# Substitutions in a minibinder against a CopG domain protein

The target is a ribbon-helix-helix protein CopG domain-containing protein from the TACK group.

Target sequence: MSEEKRDVTIRGLESEVYRSFSSLAKEMGKTVGELMNEAMKIYMRILHLPGELSKRIPASIGGIEELAVEDKDVKELGRPIIFKNIKKLTLRISRESLSNIIAIDGCEELVIPKDLPKLEVLSKCSGVKRISFSEDTS

Starting minibinder: NEEPTLDEEMEEVYEKILKRIDNSKSKEELKEVLVDAIVDFSKFEHKLGEKDYHKLFKMMFKLFRRLMRKLEEFEEEERQ

The two are predicted to dock like this:
Amino acid sequence: MSEEKRDVTIRGLESEVYRSFSSLAKEMGKTVGELMNEAMKIYMRILHLPGELSKRIPASIGGIEELAVEDKDVKELGRPIIFKNIKKLTLRISRESLSNIIAIDGCEELVIPKDLPKLEVLSKCSGVKRISFSEDTS
Amino acid sequence: NEEPTLDEEMEEVYEKILKRIDNSKSKEELKEVLVDAIVDFSKFEHKLGEKDYHKLFKMMFKLFRRLMRKLEEFEEEERQ
């Protein structure tokens, strides 16, 4: 099958991500363009998954200076959550909602209720500089 | 006596997902495997250093390619 191919210029790529992608293409004996076509097709299939399956895919939330999350926010989203690169993340949630949080990555300050199991929260954390507790100064 | 390293845990998840792909008997089962793979590998992303990112990316991409090929085979069979 003869297919139409386009030459494009893409700006703004993250250097480390592109370097890894290019290296993988070489390992597989493919051009970067060929591998990129495959990756785009995979991503489009994920976007078109049936609703029951698509809501199981984690939502990535980040790039925000400050965010407060309550139980109702977790319930309304209805998906597993990954928090990334939030300077101050305040969780006002129950243990039930905590089970929907997969990972907390790169937060400078994480504020949690005193009644959440600390070790369970810590098992989900990476790169967190400080953990505080609601009303922990009282 | 020895606890698995992060790399060993990733390898175990990779092999488990691979077996599930190969043993899947319907497109619906494959779609569930796809979602489970995304969830399972998402748990490793926050634990990785820079040098291990390439390995995770490679594992996920290889699994997704294999899964997509098998999914297409099932979809083609349904059109017969």

Every structure and outcome here comes from a computer prediction, not a laboratory measurement.

## K31E

Lys31, in the binder's second helix, rests against target Leu49. How is the K31E mutant predicted to fare against the starting design?

Result: It fares better and becomes the baseline, the best design so far, on which further mutants are built. Glu31 keeps the Leu49 contact and forms a salt bridge with target Arg45. A negative charge probably suits that arginine better than a positive one.

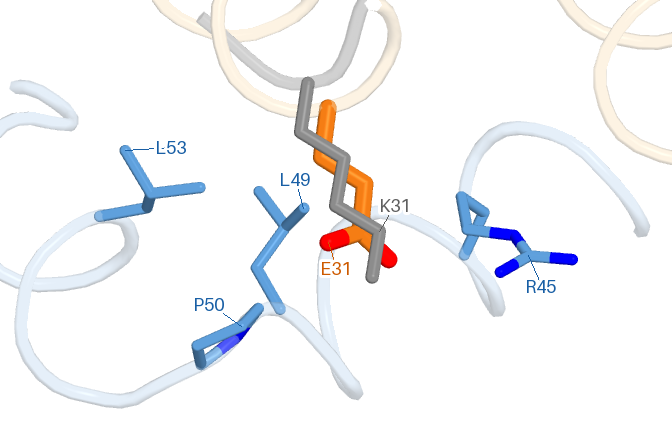
K31E near target Arg45 and Leu49, with the old side chain gray, the new one orange and target residues blue. In every panel, a dashed line is a polar contact in that particular model; a bond that most other predictions lack is treated as absent in the text.

## E31M/V35Q

Binder Glu31 pairs with target Arg45, and Val35 sits against target Leu53, Arg56 and Ile57. Is the target expected to be bound less tightly after E31M/V35Q?

Result: Yes, far less tightly, and the baseline stays. The binder can no longer be placed with confidence, so its contacts are unknown. Losing the charge pair or putting a polar amide on a largely hydrophobic patch could each be responsible.

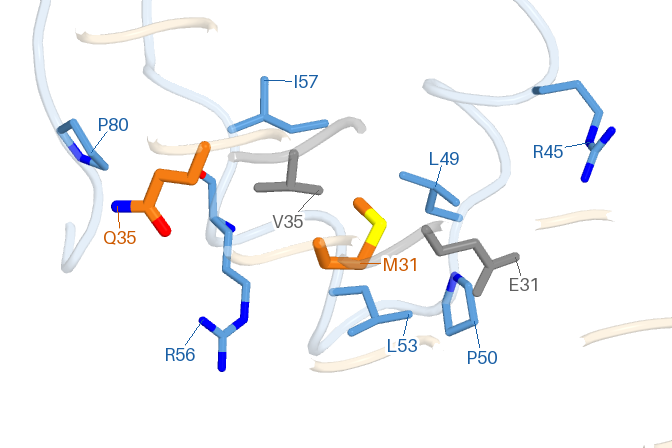
E31M and V35Q with target Arg45, Leu49, Leu53, Arg56 and Ile57.

## I38A/H46L

In the binder's second helix, Ile38 touches target Ile46 and Ile57. Binder His46 lies against target Ala103, Asp105 and Lys124 to Ser126, with hydrogen bonds to Ser123 and Ser126. Would I38A/H46L be a predicted gain or loss for binding?

Result: A large loss. Ala38 makes no lasting contact, Leu46 touches only target Ile82, and binder Phe57 leaves target Leu24. Lost hydrophobic bulk and lost hydrogen bonds may both contribute.

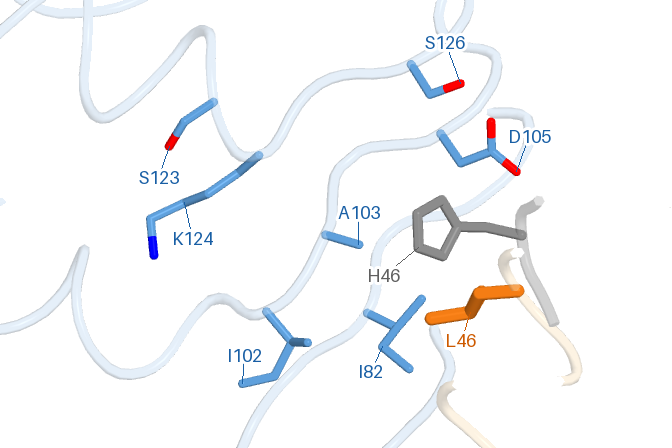
H46L with target Ile82, Ala103, Asp105 and Ser126.

## F64W

Phe64, in the binder's third helix, leans on target Ile42. How does F64W compare with the baseline in the prediction?

Result: It fares about equally and is not kept. Trp64 still meets Ile42, while binder Leu34 shifts from target Ile46 to Ile42 and binder Lys58 loses target Leu24 and Glu27. The larger ring seems tolerated but finds no new partner.

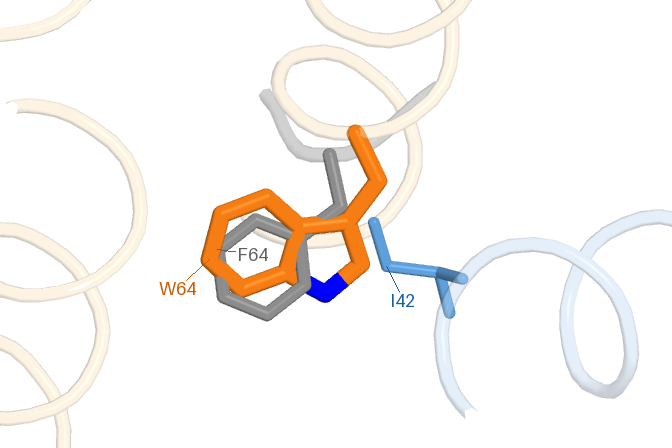
F64W beside target Ile42.

## K27P/E45Q

Binder Lys27 lies near the like-charged target Arg45, and binder Glu45 forms a salt bridge with target Lys84. Will predicted binding be weaker after K27P/E45Q?

Result: No, about equally tight, so the baseline stands. Pro27 has no stable contact, Gln45 only grazes Lys84, and binder Leu34 loses target Leu49. Removing a repulsion may offset removing an attraction, or neither may matter much.

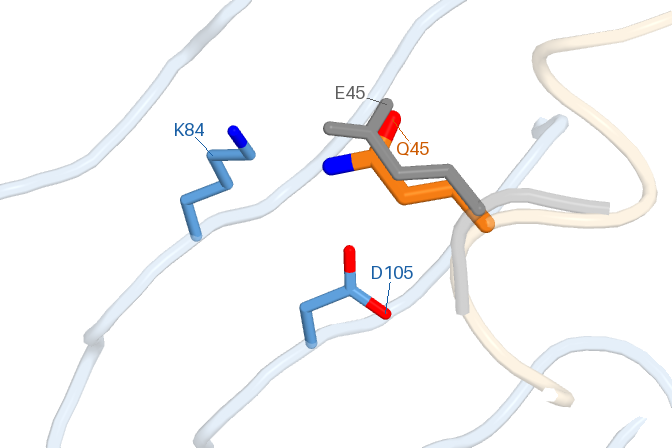
E45Q near target Lys84 and Asp105.

## E32D/L71T

Binder Glu32 touches target Leu53, and Leu71, in the third helix, lies along target Arg45. Would E32D/L71T be a gain or a loss for modelled binding?

Result: A loss. Asp32 trades Leu53 for a salt bridge with target Arg56, and Thr71 hardly reaches Arg45. The new charge pair apparently does not make up for the packing these smaller side chains give up.

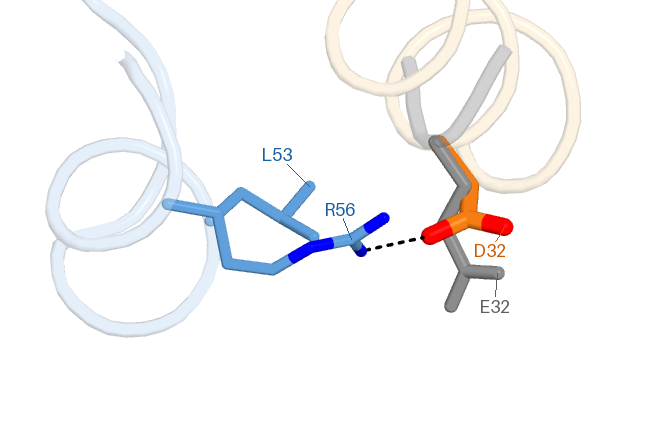
E32D with target Leu53 and Arg56.

## E45L/F61Q

Binder Glu45 pairs with target Lys84, while Phe61, in the third helix, nestles among target Met28, Leu35, Ala39 and Ile42. How is E45L/F61Q expected to fare?

Result: It fares worse. Leu45 makes no lasting contact, and Gln61 retains only Met28 and Leu35. Binder Leu34 and Arg65 also lose packing. A polar amide in this hydrophobic pocket is a plausible cause, though the lost salt bridge may contribute.

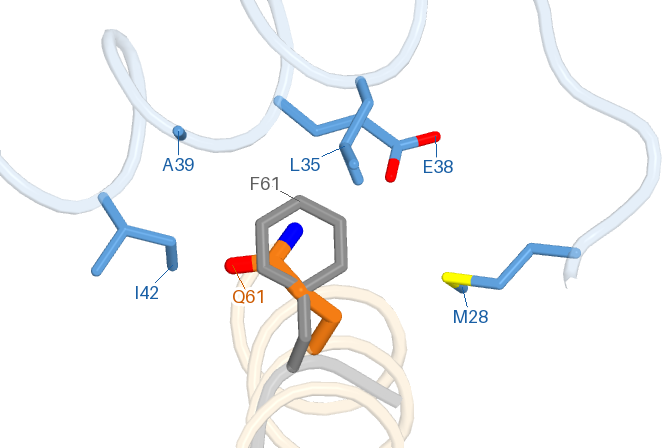
F61Q among target Met28, Leu35, Ala39 and Ile42.

## H46T

Binder His46 touches target Ala103 and Asp105 and hydrogen-bonds to the stretch from Ser123 to Ser126. Is the target predicted to be held less tightly after H46T?

Result: No, about as tightly, and the baseline keeps histidine. Thr46 touches target Lys84 and Asp105 and hydrogen-bonds to the latter, while binder His54 gains target Ser23. These contacts may compensate for the old ones.

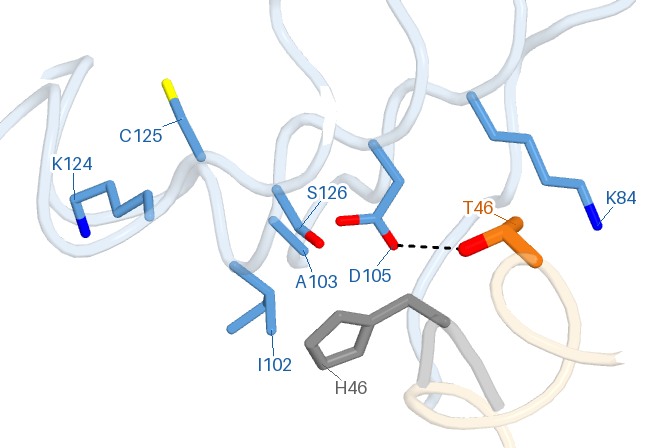
H46T with target Lys84, Ala103, Asp105 and Ser126.

## F57I

Phe57, in the binder's third helix, rests on target Leu24. Would F57I be a computed gain or loss for binding?

Result: Neither, and it is not adopted. Ile57 only brushes Leu24, which suggests that the ring's contact adds little.

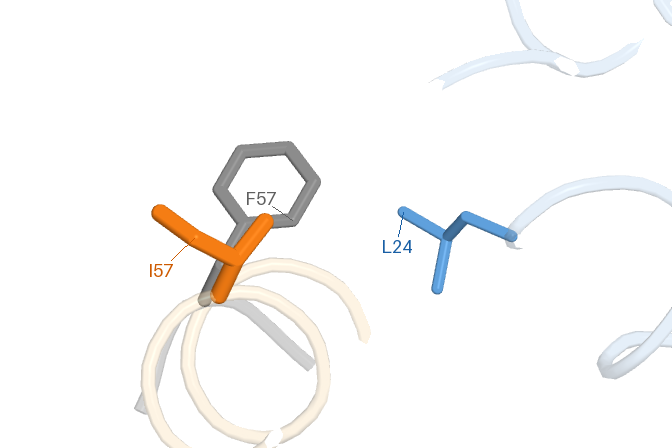
F57I beside target Leu24.

## F61M

Binder Phe61 occupies the pocket of target Met28, Leu35, Ala39 and Ile42. How does the F61M mutant fare in the prediction?

Result: About equally, so phenylalanine stays. Met61 keeps Leu35, Ala39 and Ile42 and exchanges Met28 for target Glu38. The pocket seems to need a sizeable hydrophobic side chain, not necessarily an aromatic one.

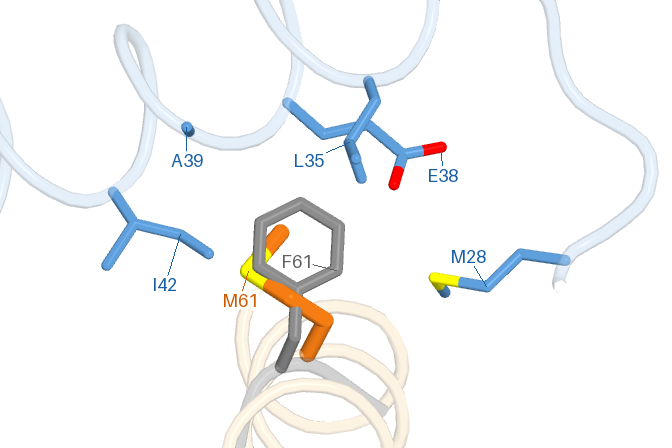
F61M among target Met28, Leu35, Glu38, Ala39 and Ile42.

## K58E/R65L

Binder Lys58 touches target Leu24 and pairs with Glu27, while binder Arg65 touches target Met28 and pairs with Glu38. Is weaker binding expected after K58E/R65L?

Result: No, it is about the same, and the baseline is unchanged. Both positions keep their packing but lose their salt bridges, and Glu58 now faces the like-charged Glu27. Packing may matter more than charge along this side of the helix.

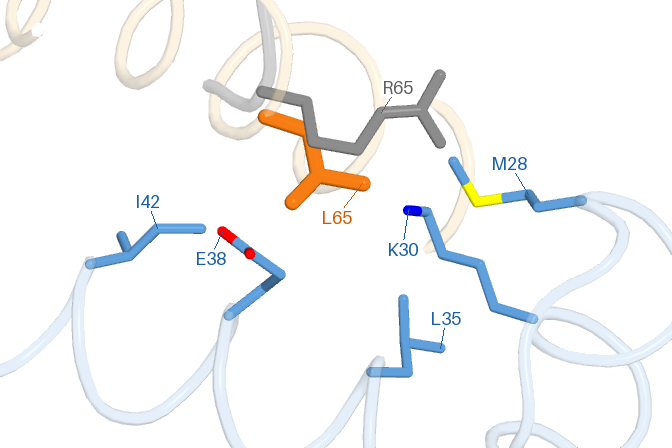
R65L with target Met28, Lys30 and Glu38.

## L34M/V39Y

In the binder's second helix, Leu34 touches target Ile46 and Leu49, and Val39 touches target Pro58. Would L34M/V39Y be a predicted gain or loss?

Result: A gain, and this mutant becomes the baseline. Met34 adds target Arg45 to the old contacts, Tyr39 extends to target Pro80 and Ile102, and binder Glu32 gains a salt bridge with target Arg56. The longer side chains probably cover more surface, though their separate shares are unknown.

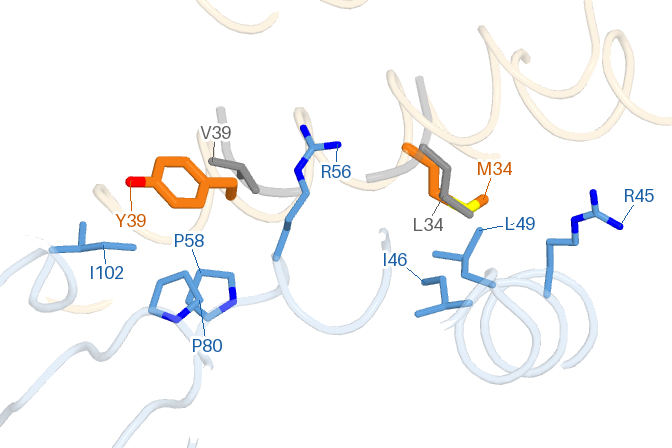
L34M and V39Y with target Arg45, Ile46, Leu49, Pro58, Pro80 and Ile102.

## E31N/E50D

Binder Glu31 pairs with target Arg45, whereas Glu50, in the third helix, sits near the like-charged target Glu16. How is E31N/E50D predicted to compare with the baseline?

Result: It fares worse. Asn31 keeps target Leu49 but loses the salt bridge, and Asp50 has no stable contact. The missing charge at 31 is the likelier cause, given the earlier gain from K31E alone.

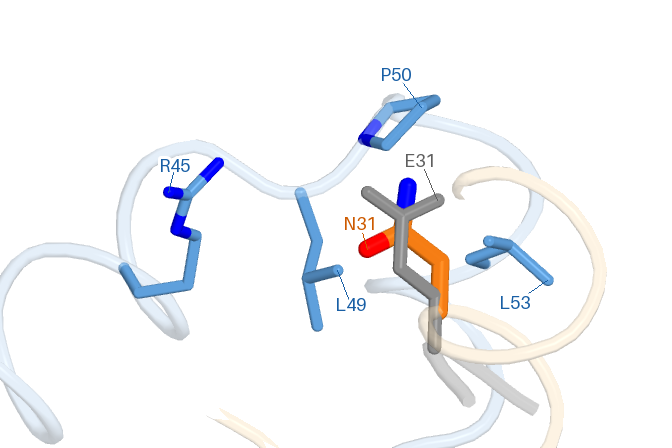
E31N near target Arg45 and Leu49.

## Y39V/H54Q

Binder Tyr39 spans target Pro58, Pro80 and Ile102, and binder His54 touches target Ser20. Will the modelled target be bound less tightly after Y39V/H54Q?

Result: Yes, less tightly. Val39 reaches only Pro58, and Gln54 scarcely meets Ser20, although binder Glu31 picks up target Pro50. This fits a useful role for tyrosine's reach, but H54Q may share in the loss.

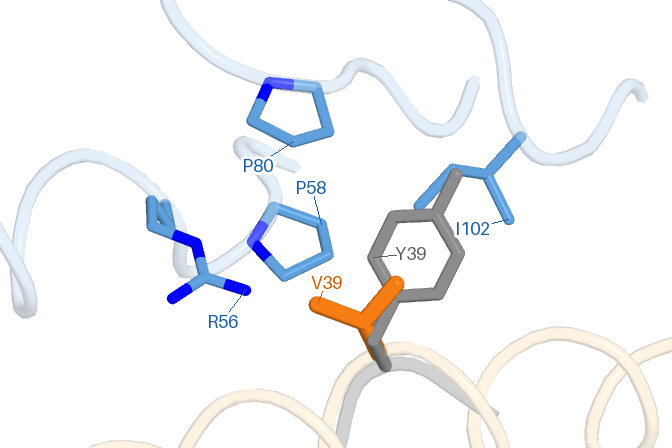
Y39V with target Pro58, Pro80 and Ile102.

## S42M/R65I

Ser42, in the binder's second helix, only grazes target Pro58 and Ile82. Binder Arg65 touches target Met28 and pairs with Glu38, but lies near the positive Lys30. Would S42M/R65I be an expected gain or loss for binding?

Result: A gain, and both substitutions enter the baseline. Met42 settles against Pro58 and Ile82, and Ile65 touches Glu38. Binder His54 gains target Ser23, Leu24 and a hydrogen bond to Glu27, while binder Phe57 loses target Phe21 and Leu24. Filling the hydrophobic gap at 42 and ending the repulsion at 65 could both help.

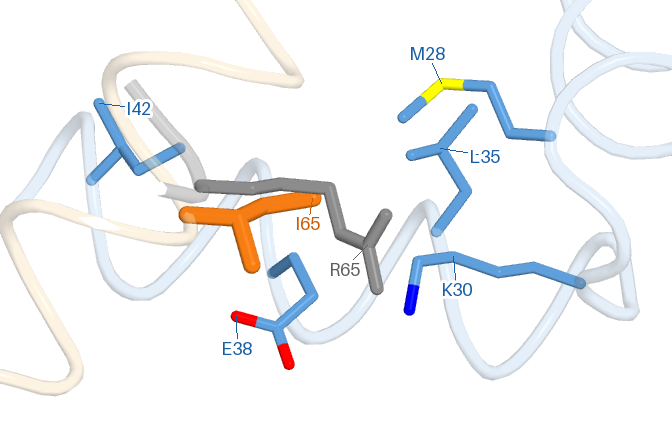
R65I with target Met28, Lys30 and Glu38.

## F61M/K62I

Binder Phe61 now touches target Phe21 and Leu24 as well as Met28, Leu35, Ala39 and Ile42, while binder Lys62 just brushes Met28. How does F61M/K62I fare in the prediction?

Result: About equally, and it is not carried forward. Met61 loses Phe21 and Leu24 but holds the rest, Ile62 remains marginal, and binder Glu45 regains its salt bridge with target Lys84. Methionine again appears an adequate filler for the pocket.

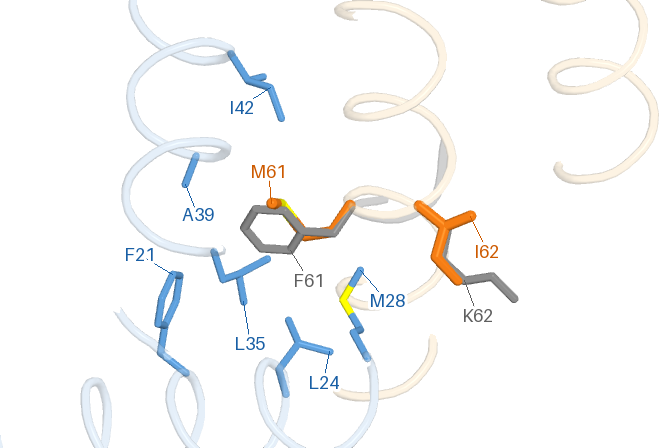
F61M and K62I near target Phe21, Leu24, Met28, Leu35, Ala39 and Ile42.

## M34V

Binder Met34 lies against target Arg45 and Ile46. Is the target predicted to be bound less tightly after M34V?

Result: Yes, much less tightly. Val34 hardly reaches target Ile46 and Leu49, though binder Glu31 gains target Pro50. Valine is probably too short for a gap that leucine and methionine can span, and its beta branching is less suited to a helix.

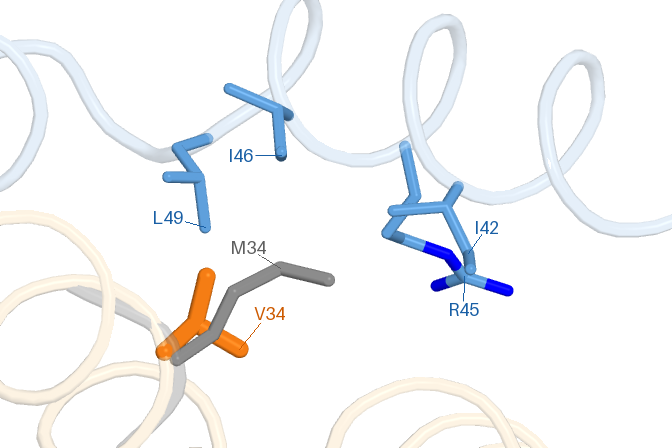
M34V with target Arg45, Ile46 and Leu49.

## H46T/F64L

Binder His46 touches target Ala103 to Asp105 and Ser126 and hydrogen-bonds to the Lys124 backbone. Binder Phe64 rests on target Ile42. Would H46T/F64L be a computed gain or loss for binding?

Result: A gain, and both are kept. Thr46 touches target Ile82, Ala103 and Asp105 and makes a backbone hydrogen bond with Ser126, while Leu64 stays on Ile42. Binder Met34 loses target Ile46, and binder Phe61 loses target Phe21. These contacts do not clearly explain the gain. H46T alone was neutral earlier, so F64L, the combination or the changed baseline may account for it.

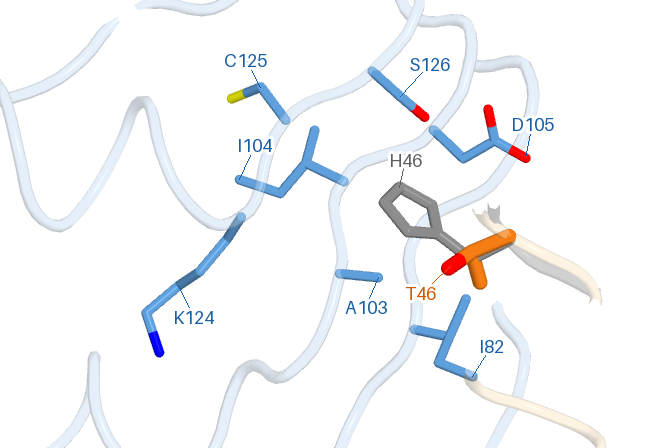
H46T with target Ile82, Ala103, Asp105 and Ser126.

## The best design and what the predictions favor

The best design carries K31E/L34M/V39Y/S42M/H46T/F64L/R65I. It is predicted to bind far better than the starting design, with a confidently modelled interface.

Final minibinder: NEEPTLDEEMEEVYEKILKRIDNSKSKEELEEVMVDAIYDFMKFETKLGEKDYHKLFKMMFKLLIRLMRKLEEFEEEERQ

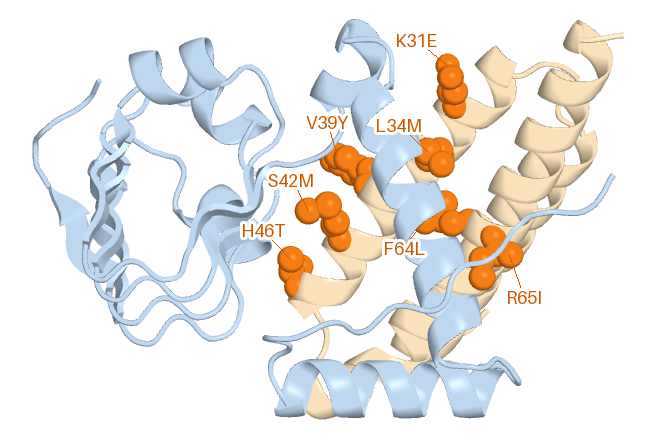
The final complex, with the target pale blue, the binder pale orange and side chains that differ from the start as orange spheres.

The predictions favor broad hydrophobic packing from the binder's second and third helices. Position 34 needs a long side chain, such as methionine, near target Arg45 to Leu49. Val35 and Ile38 cover target Leu53, Ile57 and Ile46, while Tyr39 and Met42 extend across target Pro58, Pro80, Ile82 and Ile102, although these positions were only changed alongside others. Phenylalanine or methionine at 61 suits the pocket around target Leu35, Ala39 and Ile42, with a hydrophobic residue at 64 beside it.

Among polar positions, glutamate is favored at 31, near target Arg45, even though the final model no longer shows that salt bridge. Histidine or threonine at 46 can hydrogen-bond around target Asp105 and Ser126. The salt bridges from 58 and 65 appear dispensable, as does the ring at 57.

The clearest things to avoid are valine at 34 and lysine at 31. Paired substitutions also argue, less directly, against a neutral residue at 31, against shrinking 38, 39 or 71, and against a polar amide at 35 or 61.